The target was a DUF922 domain-containing Zn-dependent protease from Rhizobium.

Target sequence: MSRTVLALTFALVAASPLGAQEAGGWKPTEKIERYAISGQSELDLYKSIGDKGPMVHGGKVRAIAYTDFKLTWTRRYENDASGGCRIAENTPNVTIIYRVPKPAGRLTPSVKARWDTFEAGIETHERQHGRFIMEMVRRMVAETSGLSAANDPSCKKVRAELTRRLGAAFKEKSGKDAAFDKAEMGDGGTVRRLVMTFVYGDQILR

Starting nanobody, numbered sequentially rather than by an antibody scheme: DVQLVESGGGLVQPGGSLRLSCAASESIRNLAVMAWYRQGPGEQRELVAVIMRIVGPTYADSVKGRFTISRDNAKNMVYLLMSNLRPEDTAVYYCNRYDGNPWGQGTQVTVSS

Structure prediction before any mutation:
Amino acid sequence: MSRTVLALTFALVAASPLGAQEAGGWKPTEKIERYAISGQSELDLYKSIGDKGPMVHGGKVRAIAYTDFKLTWTRRYENDASGGCRIAENTPNVTIIYRVPKPAGRLTPSVKARWDTFEAGIETHERQHGRFIMEMVRRMVAETSGLSAANDPSCKKVRAELTRRLGAAFKEKSGKDAAFDKAEMGDGGTVRRLVMTFVYGDQILR
Amino acid sequence: DVQLVESGGGLVQPGGSLRLSCAASESIRNLAVMAWYRQGPGEQRELVAVIMRIVGPTYADSVKGRFTISRDNAKNMVYLLMSNLRPEDTAVYYCNRYDGNPWGQGTQVTVSS
Repeated sequence: MSRTVLALTFALVAASPLGAQEAGGWKPTEKIERYAISGQSELDLYKSIGDKGPMVHGGKVRAIAYTDFKLTWTRRYENDASGGCRIAENTPNVTIIYRVPKPAGRLTPSVKARWDTFEAGIETHERQHGRFIMEMVRRMVAETSGLSAANDPSCKKVRAELTRRLGAAFKEKSGKDAAFDKAEMGDGGTVRRLVMTFVYGDQILR
Repeated sequence: DVQLVESGGGLVQPGGSLRLSCAASESIRNLAVMAWYRQGPGEQRELVAVIMRIVGPTYADSVKGRFTISRDNAKNMVYLLMSNLRPEDTAVYYCNRYDGNPWGQGTQVTVSS
């Protein structure tokens, strides 16, 4: 979906598991995992999210939705004749996993319409986290492909520097996640407004 | 049904502060929504502040920046800290949860000009 970046009006009705191929020939996978919630009213559905939603921060905080990822690498190291080491192959395998609620039972047309609006807004929020993950992986590829060190027969120097660069990229992504969530869930934020609109209707948000 | 008892109202000058308290008959930790409402003379009951699980508090525009809703799960209490009070804030204040729980007696707040 490389052209999706150029067309800001792209409607993301559903995540594509066959996203755009990245430079270097790798391709991310996206998955949507749904957790069942019960209830037939907006408040009952919201209560059920609070009971069944993903646990974050070491099991202390319940979330409405959560974006996770699995990242592995196909790597090969090569020594040169002088005893140096370099990364010769460096391909990421990334899966982005969106965990979102799904009502288990039938909803009236009115409640379903309001649920669909709420769900679409939550999915839009979670897809931004997916974009932060992709930014992180792109940075990791750019900064670690071809990484080398002299006098490194066991590749310990290259591995140490690799670990440092991966950690820096993860730290940057974690900061972006936190700032985005703070803004969206804070006063006047989009997620705050989605929840208030869903549970209390439009008048609460005046 | 959860029994809710409001307290902490009184007579204050404009610009003054009060803290209202809402004592609940059972644990509030797992309640999805707790809220403060008010009803002025001849007016309909209106939502003032909401505290929800997962997301933070939300306020009516008329009180935003002046009122703070909070809860203390250990004491089973919900609070409304009211600052910079105005005559328009004169009302009976009620706490409740969203889903049709019976109303308490409320607590009178009177801001005299």

All structures and binding changes here were computed predictions, not lab measurements.

## Mutant 1: A32Y

The binder's Ala32, in CDR1, rested against the target's Lys47. Relative to the starting design, the initial reference, A32Y was predicted to bind worse. The mutant had no reliable modelled placement, so crowding by the larger ring is only a guess.

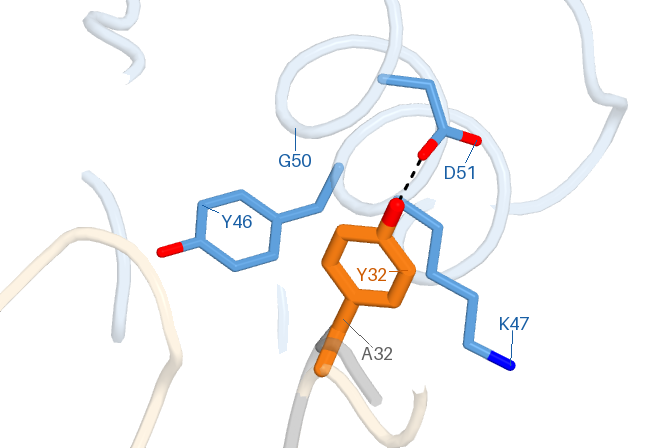
A32Y near Lys47, with the old side chain gray, the new one orange and target residues blue. Only one of the repeated predictions is pictured each time, with dashes for its possible hydrogen bonds; only those that persist from model to model count as bonds in the text.

## Mutant 2: Y98W

In CDR3, Tyr98 touched the target's Leu43 and Tyr200 and hydrogen-bonded to the backbone of Val199. With Y98W, predicted binding was diminished. No dependable binding arrangement emerged; perhaps the double ring needed too much room.

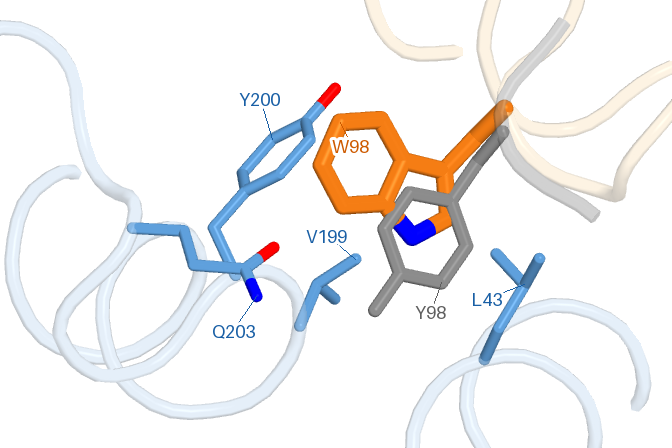
Y98W beside the target's Leu43, Val199 and Tyr200.

## Mutant 3: V50L

Val50 of CDR2 sat against the target's Tyr200. The predicted interface for V50L was worse than the reference's. Its geometry was uncertain, but leucine reaches farther than valine and may have crowded the tyrosine.

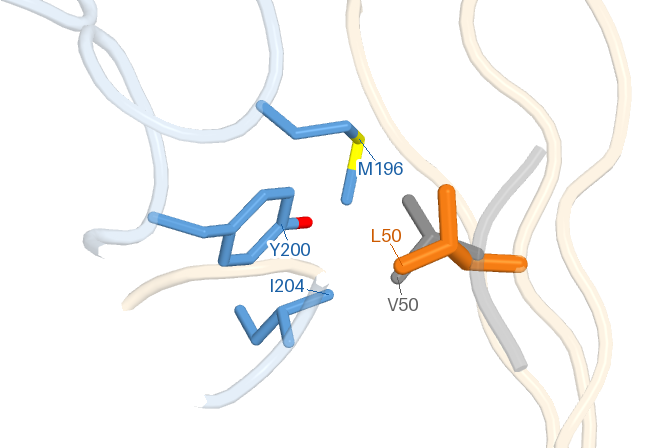
V50L with the target's Met196, Tyr200 and Ile204.

## Mutant 4: R53I

Arg53 in CDR2 made a backbone hydrogen bond to the target's Tyr46, touched and hydrogen-bonded to Gly50, and formed a salt bridge with Asp51. It also lay near the target's positively charged Arg62. The binder with R53I was expected to bind more tightly, and it became the reference.

Ile53 kept the backbone bond and laid its side chain against Tyr46. Elsewhere, the binder's Val33 and Val50 gained contacts with the target's Leu43 and Met196, respectively. Hydrophobic packing and relief from charge repulsion probably outweighed the lost salt bridge.

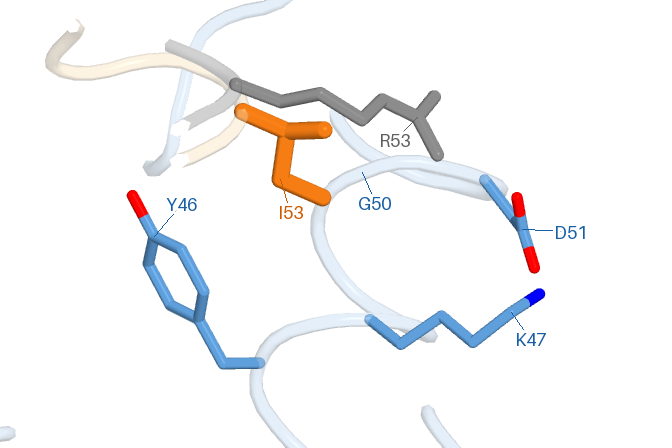
R53I among the target's Tyr46, Gly50 and Asp51.

## Mutant 5: M52L

Met52 of CDR2 nestled among the target's Tyr46, Val195, Met196, Val199 and Tyr200. Relative to the reference, M52L was predicted to bind about the same, so methionine stayed. Leucine retained only Tyr46 and Val199, while the binder's Asp61 picked up the target's Arg206. A hydrophobic side chain of similar size apparently sufficed.

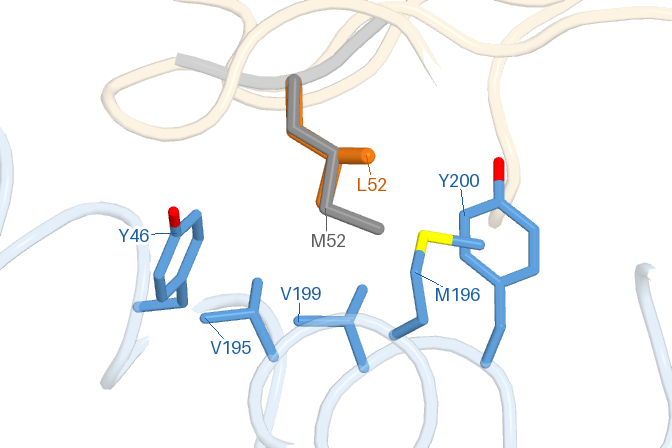
M52L amid the target's Tyr46, Val195, Met196, Val199 and Tyr200.

## Mutant 6: I54T

Ile54, also in CDR2, contacted Tyr46, Ile49 and Gly50 on a target helix, along with Arg62, Ala63 and Ile64. With I54T, predicted binding was greatly diminished. The complex could not be modelled with confidence, but threonine was probably too small and polar for this largely greasy patch.

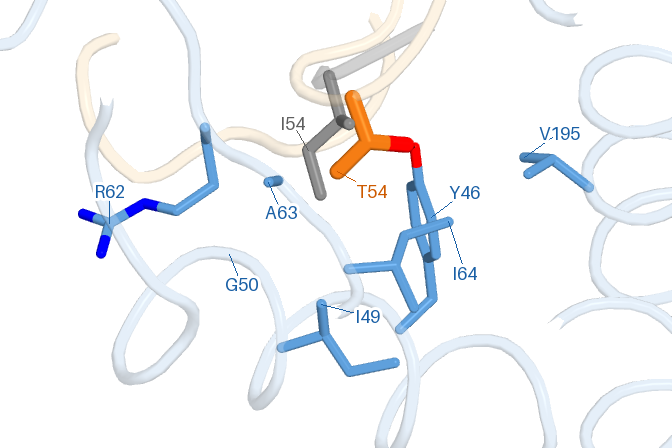
I54T with the target's Tyr46, Ile49, Arg62 and Ile64.

## Mutant 7: M52Q

M52Q put an amide where the binder's Met52 met the target's Tyr46, Val195, Met196, Val199 and Tyr200. The predicted interface was far worse than the reference's, with no trustworthy structure to inspect. Glutamine is about as long as methionine, which suggests that burying a polar group was the problem.

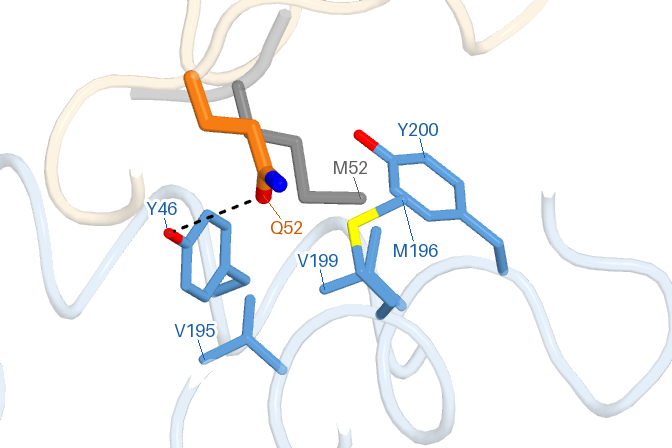
M52Q surrounded by the target's Tyr46, Val195, Met196, Val199 and Tyr200.

## Mutant 8: Y98T

In the reference, the binder's Tyr98 leaned on the target's Leu43 and Tyr200. The binder with Y98T was expected to bind much more tightly, and the mutation was carried forward with R53I.

Thr98 touched only Tyr200, but other binder residues gained partners: Val33 reached Val199, Ala35 met Tyr200, and framework Tyr37 hydrogen-bonded to Gln203. Removing the ring may have let this face of the nanobody settle closer, which would also fit tryptophan's poorer showing.

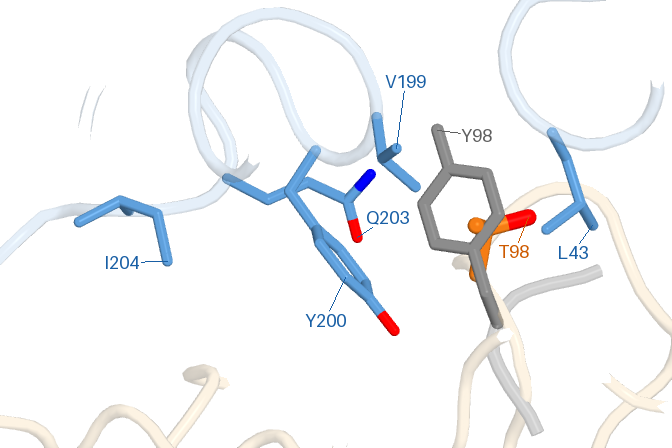
Y98T near the target's Leu43, Tyr200 and Gln203.

## Mutant 9: V55I

Val55 of CDR2 lay against Arg192 and Val195 on a target helix. Relative to the reference, V55I was predicted to bind better, and it joined R53I and Y98T in the new reference.

Ile55 kept both contacts, reached the target's Met185 and made a backbone hydrogen bond to Arg192, while the binder's Gly56 lost its own. The extra carbon likely filled spare hydrophobic space, offsetting some packing lost by the binder's Val33 and Met52.

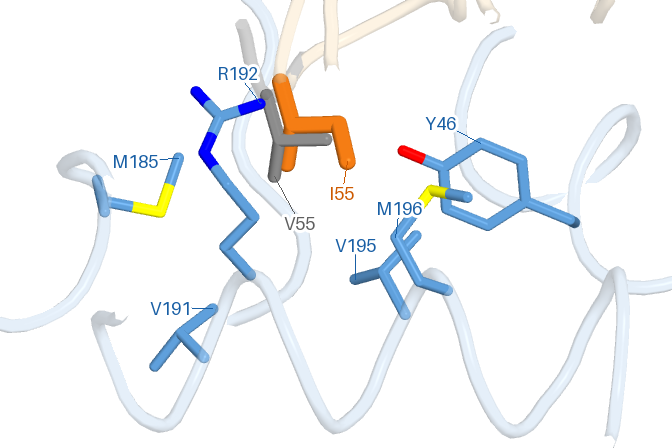
V55I beside the target's Met185, Arg192 and Val195.

## Mutant 10: I54Y

The binder's Ile54 now touched the target's Tyr46, Arg62 and Ile64. With I54Y, predicted binding was sharply diminished.

Tyrosine added contacts with Ile49, Gly50 and Ala63 and hydrogen-bonded to the target backbone. However, the binder's Tyr37 lost its bond to Gln203, and its Lys64 no longer packed against Asp187. The ring may have gained local contacts by shifting the rest of the nanobody.

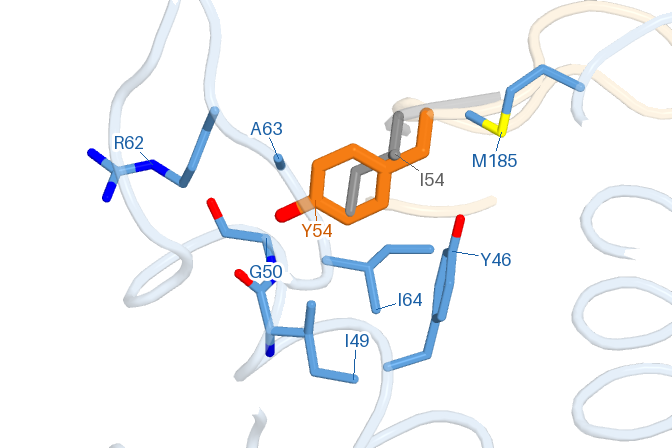
I54Y among the target's Tyr46, Ile49, Gly50, Arg62 and Ile64.

## Mutant 11: V33F

Val33 in CDR1 bridged the target's Leu43 and Tyr200. The predicted interface for V33F was far worse than the reference's. Phenylalanine held on to Leu43 alone, and the bond from the binder's Tyr37 to Gln203 disappeared. The bulky ring probably wedged the surfaces apart.

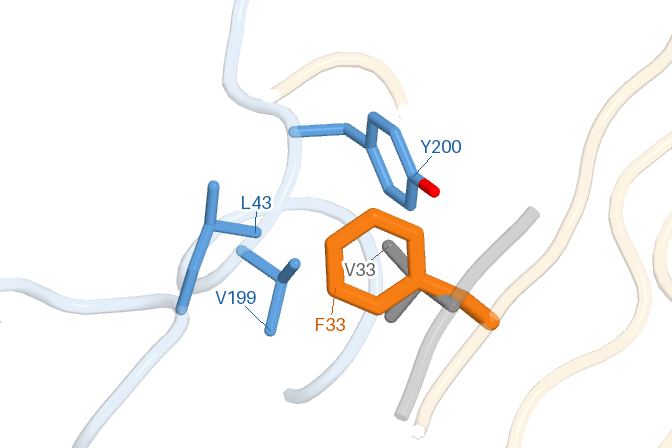
V33F with the target's Leu43, Val199 and Tyr200.

## Mutant 12: I55T

The binder's Ile55 contacted the target's Met185, Arg192 and Val195, with a backbone hydrogen bond to Arg192. The I55T mutant was expected to bind much more weakly than the reference.

Threonine kept only Val195, and the binder's Ile53 lost its backbone bond to Tyr46. Despite some new packing elsewhere, a short, polar side chain seemed unable to anchor the loop.

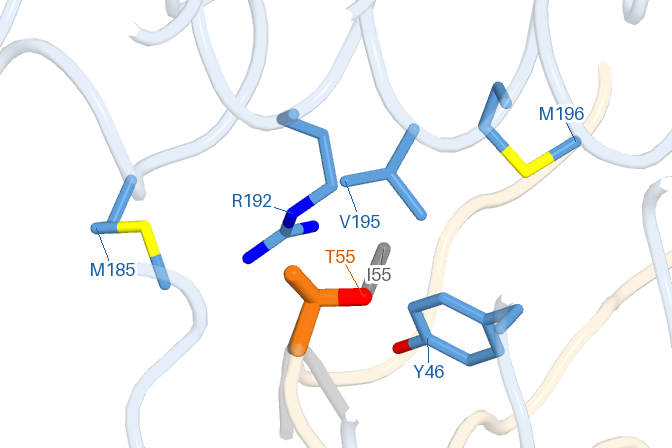
I55T near the target's Met185, Arg192 and Val195.

## Mutant 13: I54L

I54L moved the branch point of the binder side chain that touched the target's Tyr46, Arg62 and Ile64. Relative to the reference, it was predicted to bind about equally, and isoleucine was retained. Leucine traded Ile64 for Ile49, suggesting that size and hydrophobicity mattered more here than exact shape.

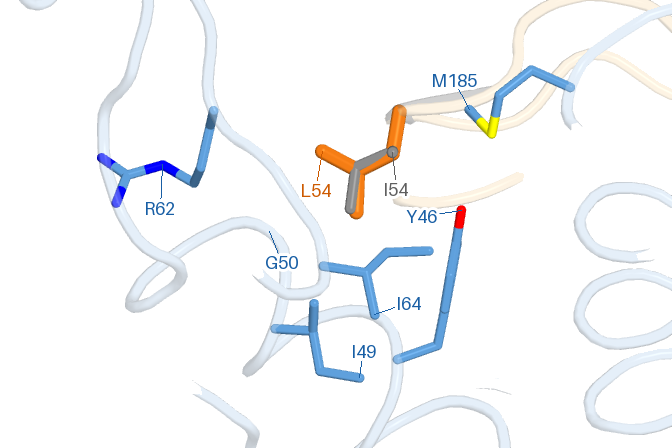
I54L beside the target's Tyr46, Ile49, Arg62 and Ile64.

## Mutant 14: I54F

I54F placed a nonpolar ring where the binder's Ile54 met the target's Tyr46, Arg62 and Ile64. With this mutation, predicted binding was diminished.

Phenylalanine also reached Ile49, Gly50 and Ala63, but the binder's Met52 lost Tyr200 and its Ile55 lost the backbone bond to Arg192. As with tyrosine, aromatic bulk probably disturbed the wider fit, though less severely without the hydroxyl.

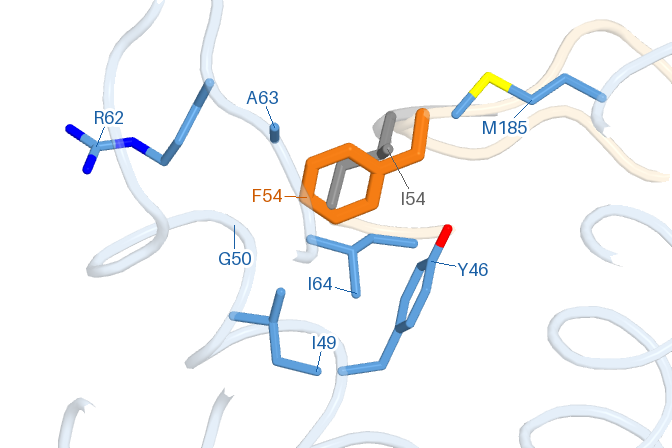
I54F amid the target's Tyr46, Ile49, Arg62 and Ile64.

## Mutant 15: M52V

At this stage, the binder's Met52 spanned the target's Tyr46, Val195, Val199 and Tyr200. The predicted interface for M52V was far worse than the reference's.

Valine reached only Tyr46, and hydrogen bonds from the binder's Tyr37 to Gln203 and from its Arg97 backbone to Tyr200 vanished. Though hydrophobic, valine was probably too short for a space that leucine could fill.

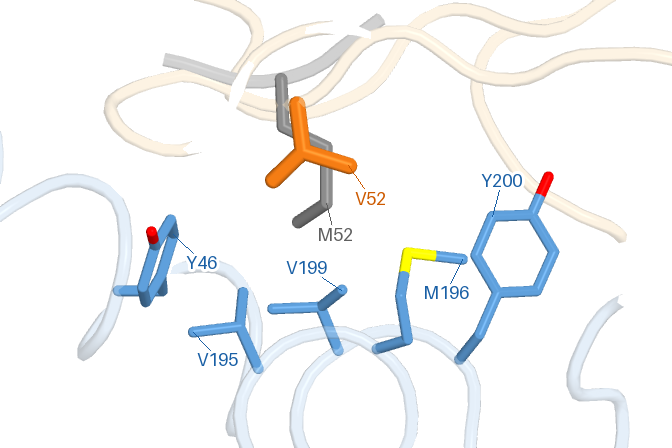
M52V with the target's Tyr46, Val195, Val199 and Tyr200.

## Mutant 16: I53K

The binder's Ile53 engaged the target's Tyr46 through packing and a backbone hydrogen bond. The I53K mutant was expected to bind less tightly than the reference.

Lysine kept the backbone bond, touched Gly50 and restored the salt bridge to Asp51, but neither it nor the binder's Ile54 packed against Tyr46. As with arginine, the charge pair seemed worth less than covering that ring.

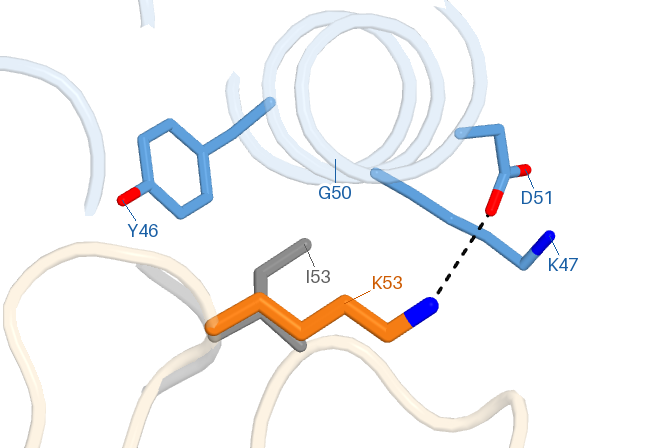
I53K near the target's Tyr46, Gly50 and Asp51.

## Mutant 17: I55W

I55W enlarged the binder side chain that lay against the target's Met185, Arg192 and Val195. Relative to the reference, it was predicted to bind far worse. No convincing bound arrangement was found, so it can only be inferred that tryptophan overfilled a space suited to isoleucine.

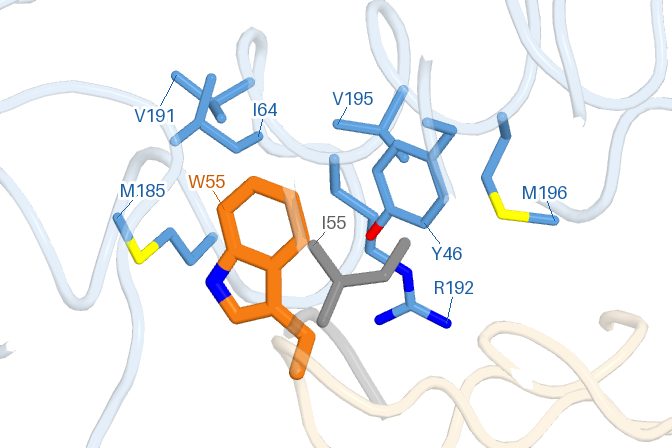
I55W among the target's Met185, Arg192 and Val195.

## What this target wants

The best design combined R53I, V55I and Y98T and was predicted to bind far better than the start, with a confidently modelled interface.

Final sequence: DVQLVESGGGLVQPGGSLRLSCAASESIRNLAVMAWYRQGPGEQRELVAVIMIIIGPTYADSVKGRFTISRDNAKNMVYLLMSNLRPEDTAVYYCNRTDGNPWGQGTQVTVSS

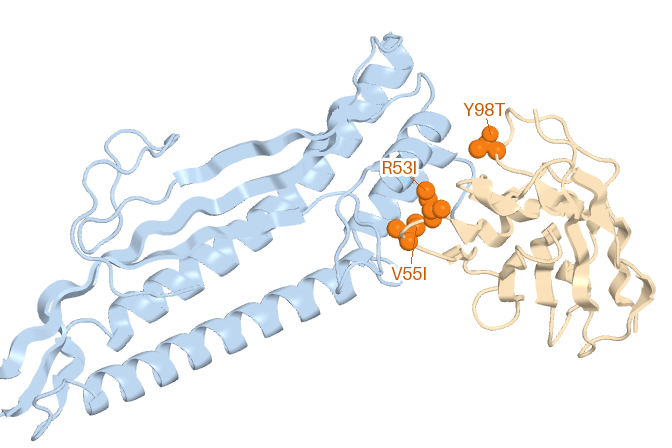
The final complex, with the target pale blue, the binder pale orange and the side chains changed by R53I, V55I and Y98T as orange spheres.

The predictions favored a run of medium-sized hydrophobic side chains in CDR2, set against the target helices bearing Tyr46 and Tyr200. Binder position 52 did best with methionine or leucine, and 53 with isoleucine against Tyr46. Position 54 accepted isoleucine or leucine, while 55 preferred an isoleucine that reached Met185.

Around that core, the predictions favored compact binder residues: Ala32, Val33, Val50 and especially Thr98. Polar contacts completed the modelled interface, with the binder's Tyr37 and Asp99 bonding to Gln203, its Pro57 backbone and Thr58 to Arg192, and its Lys64 pairing with Asp187.

The predictions argued against aromatic rings at 32, 33, 54, 55 and 98, polar or undersized side chains at 52, 54 and 55, and positive charge at 53. They favored side chains that let the whole binding face fit over those that merely added contacts of their own.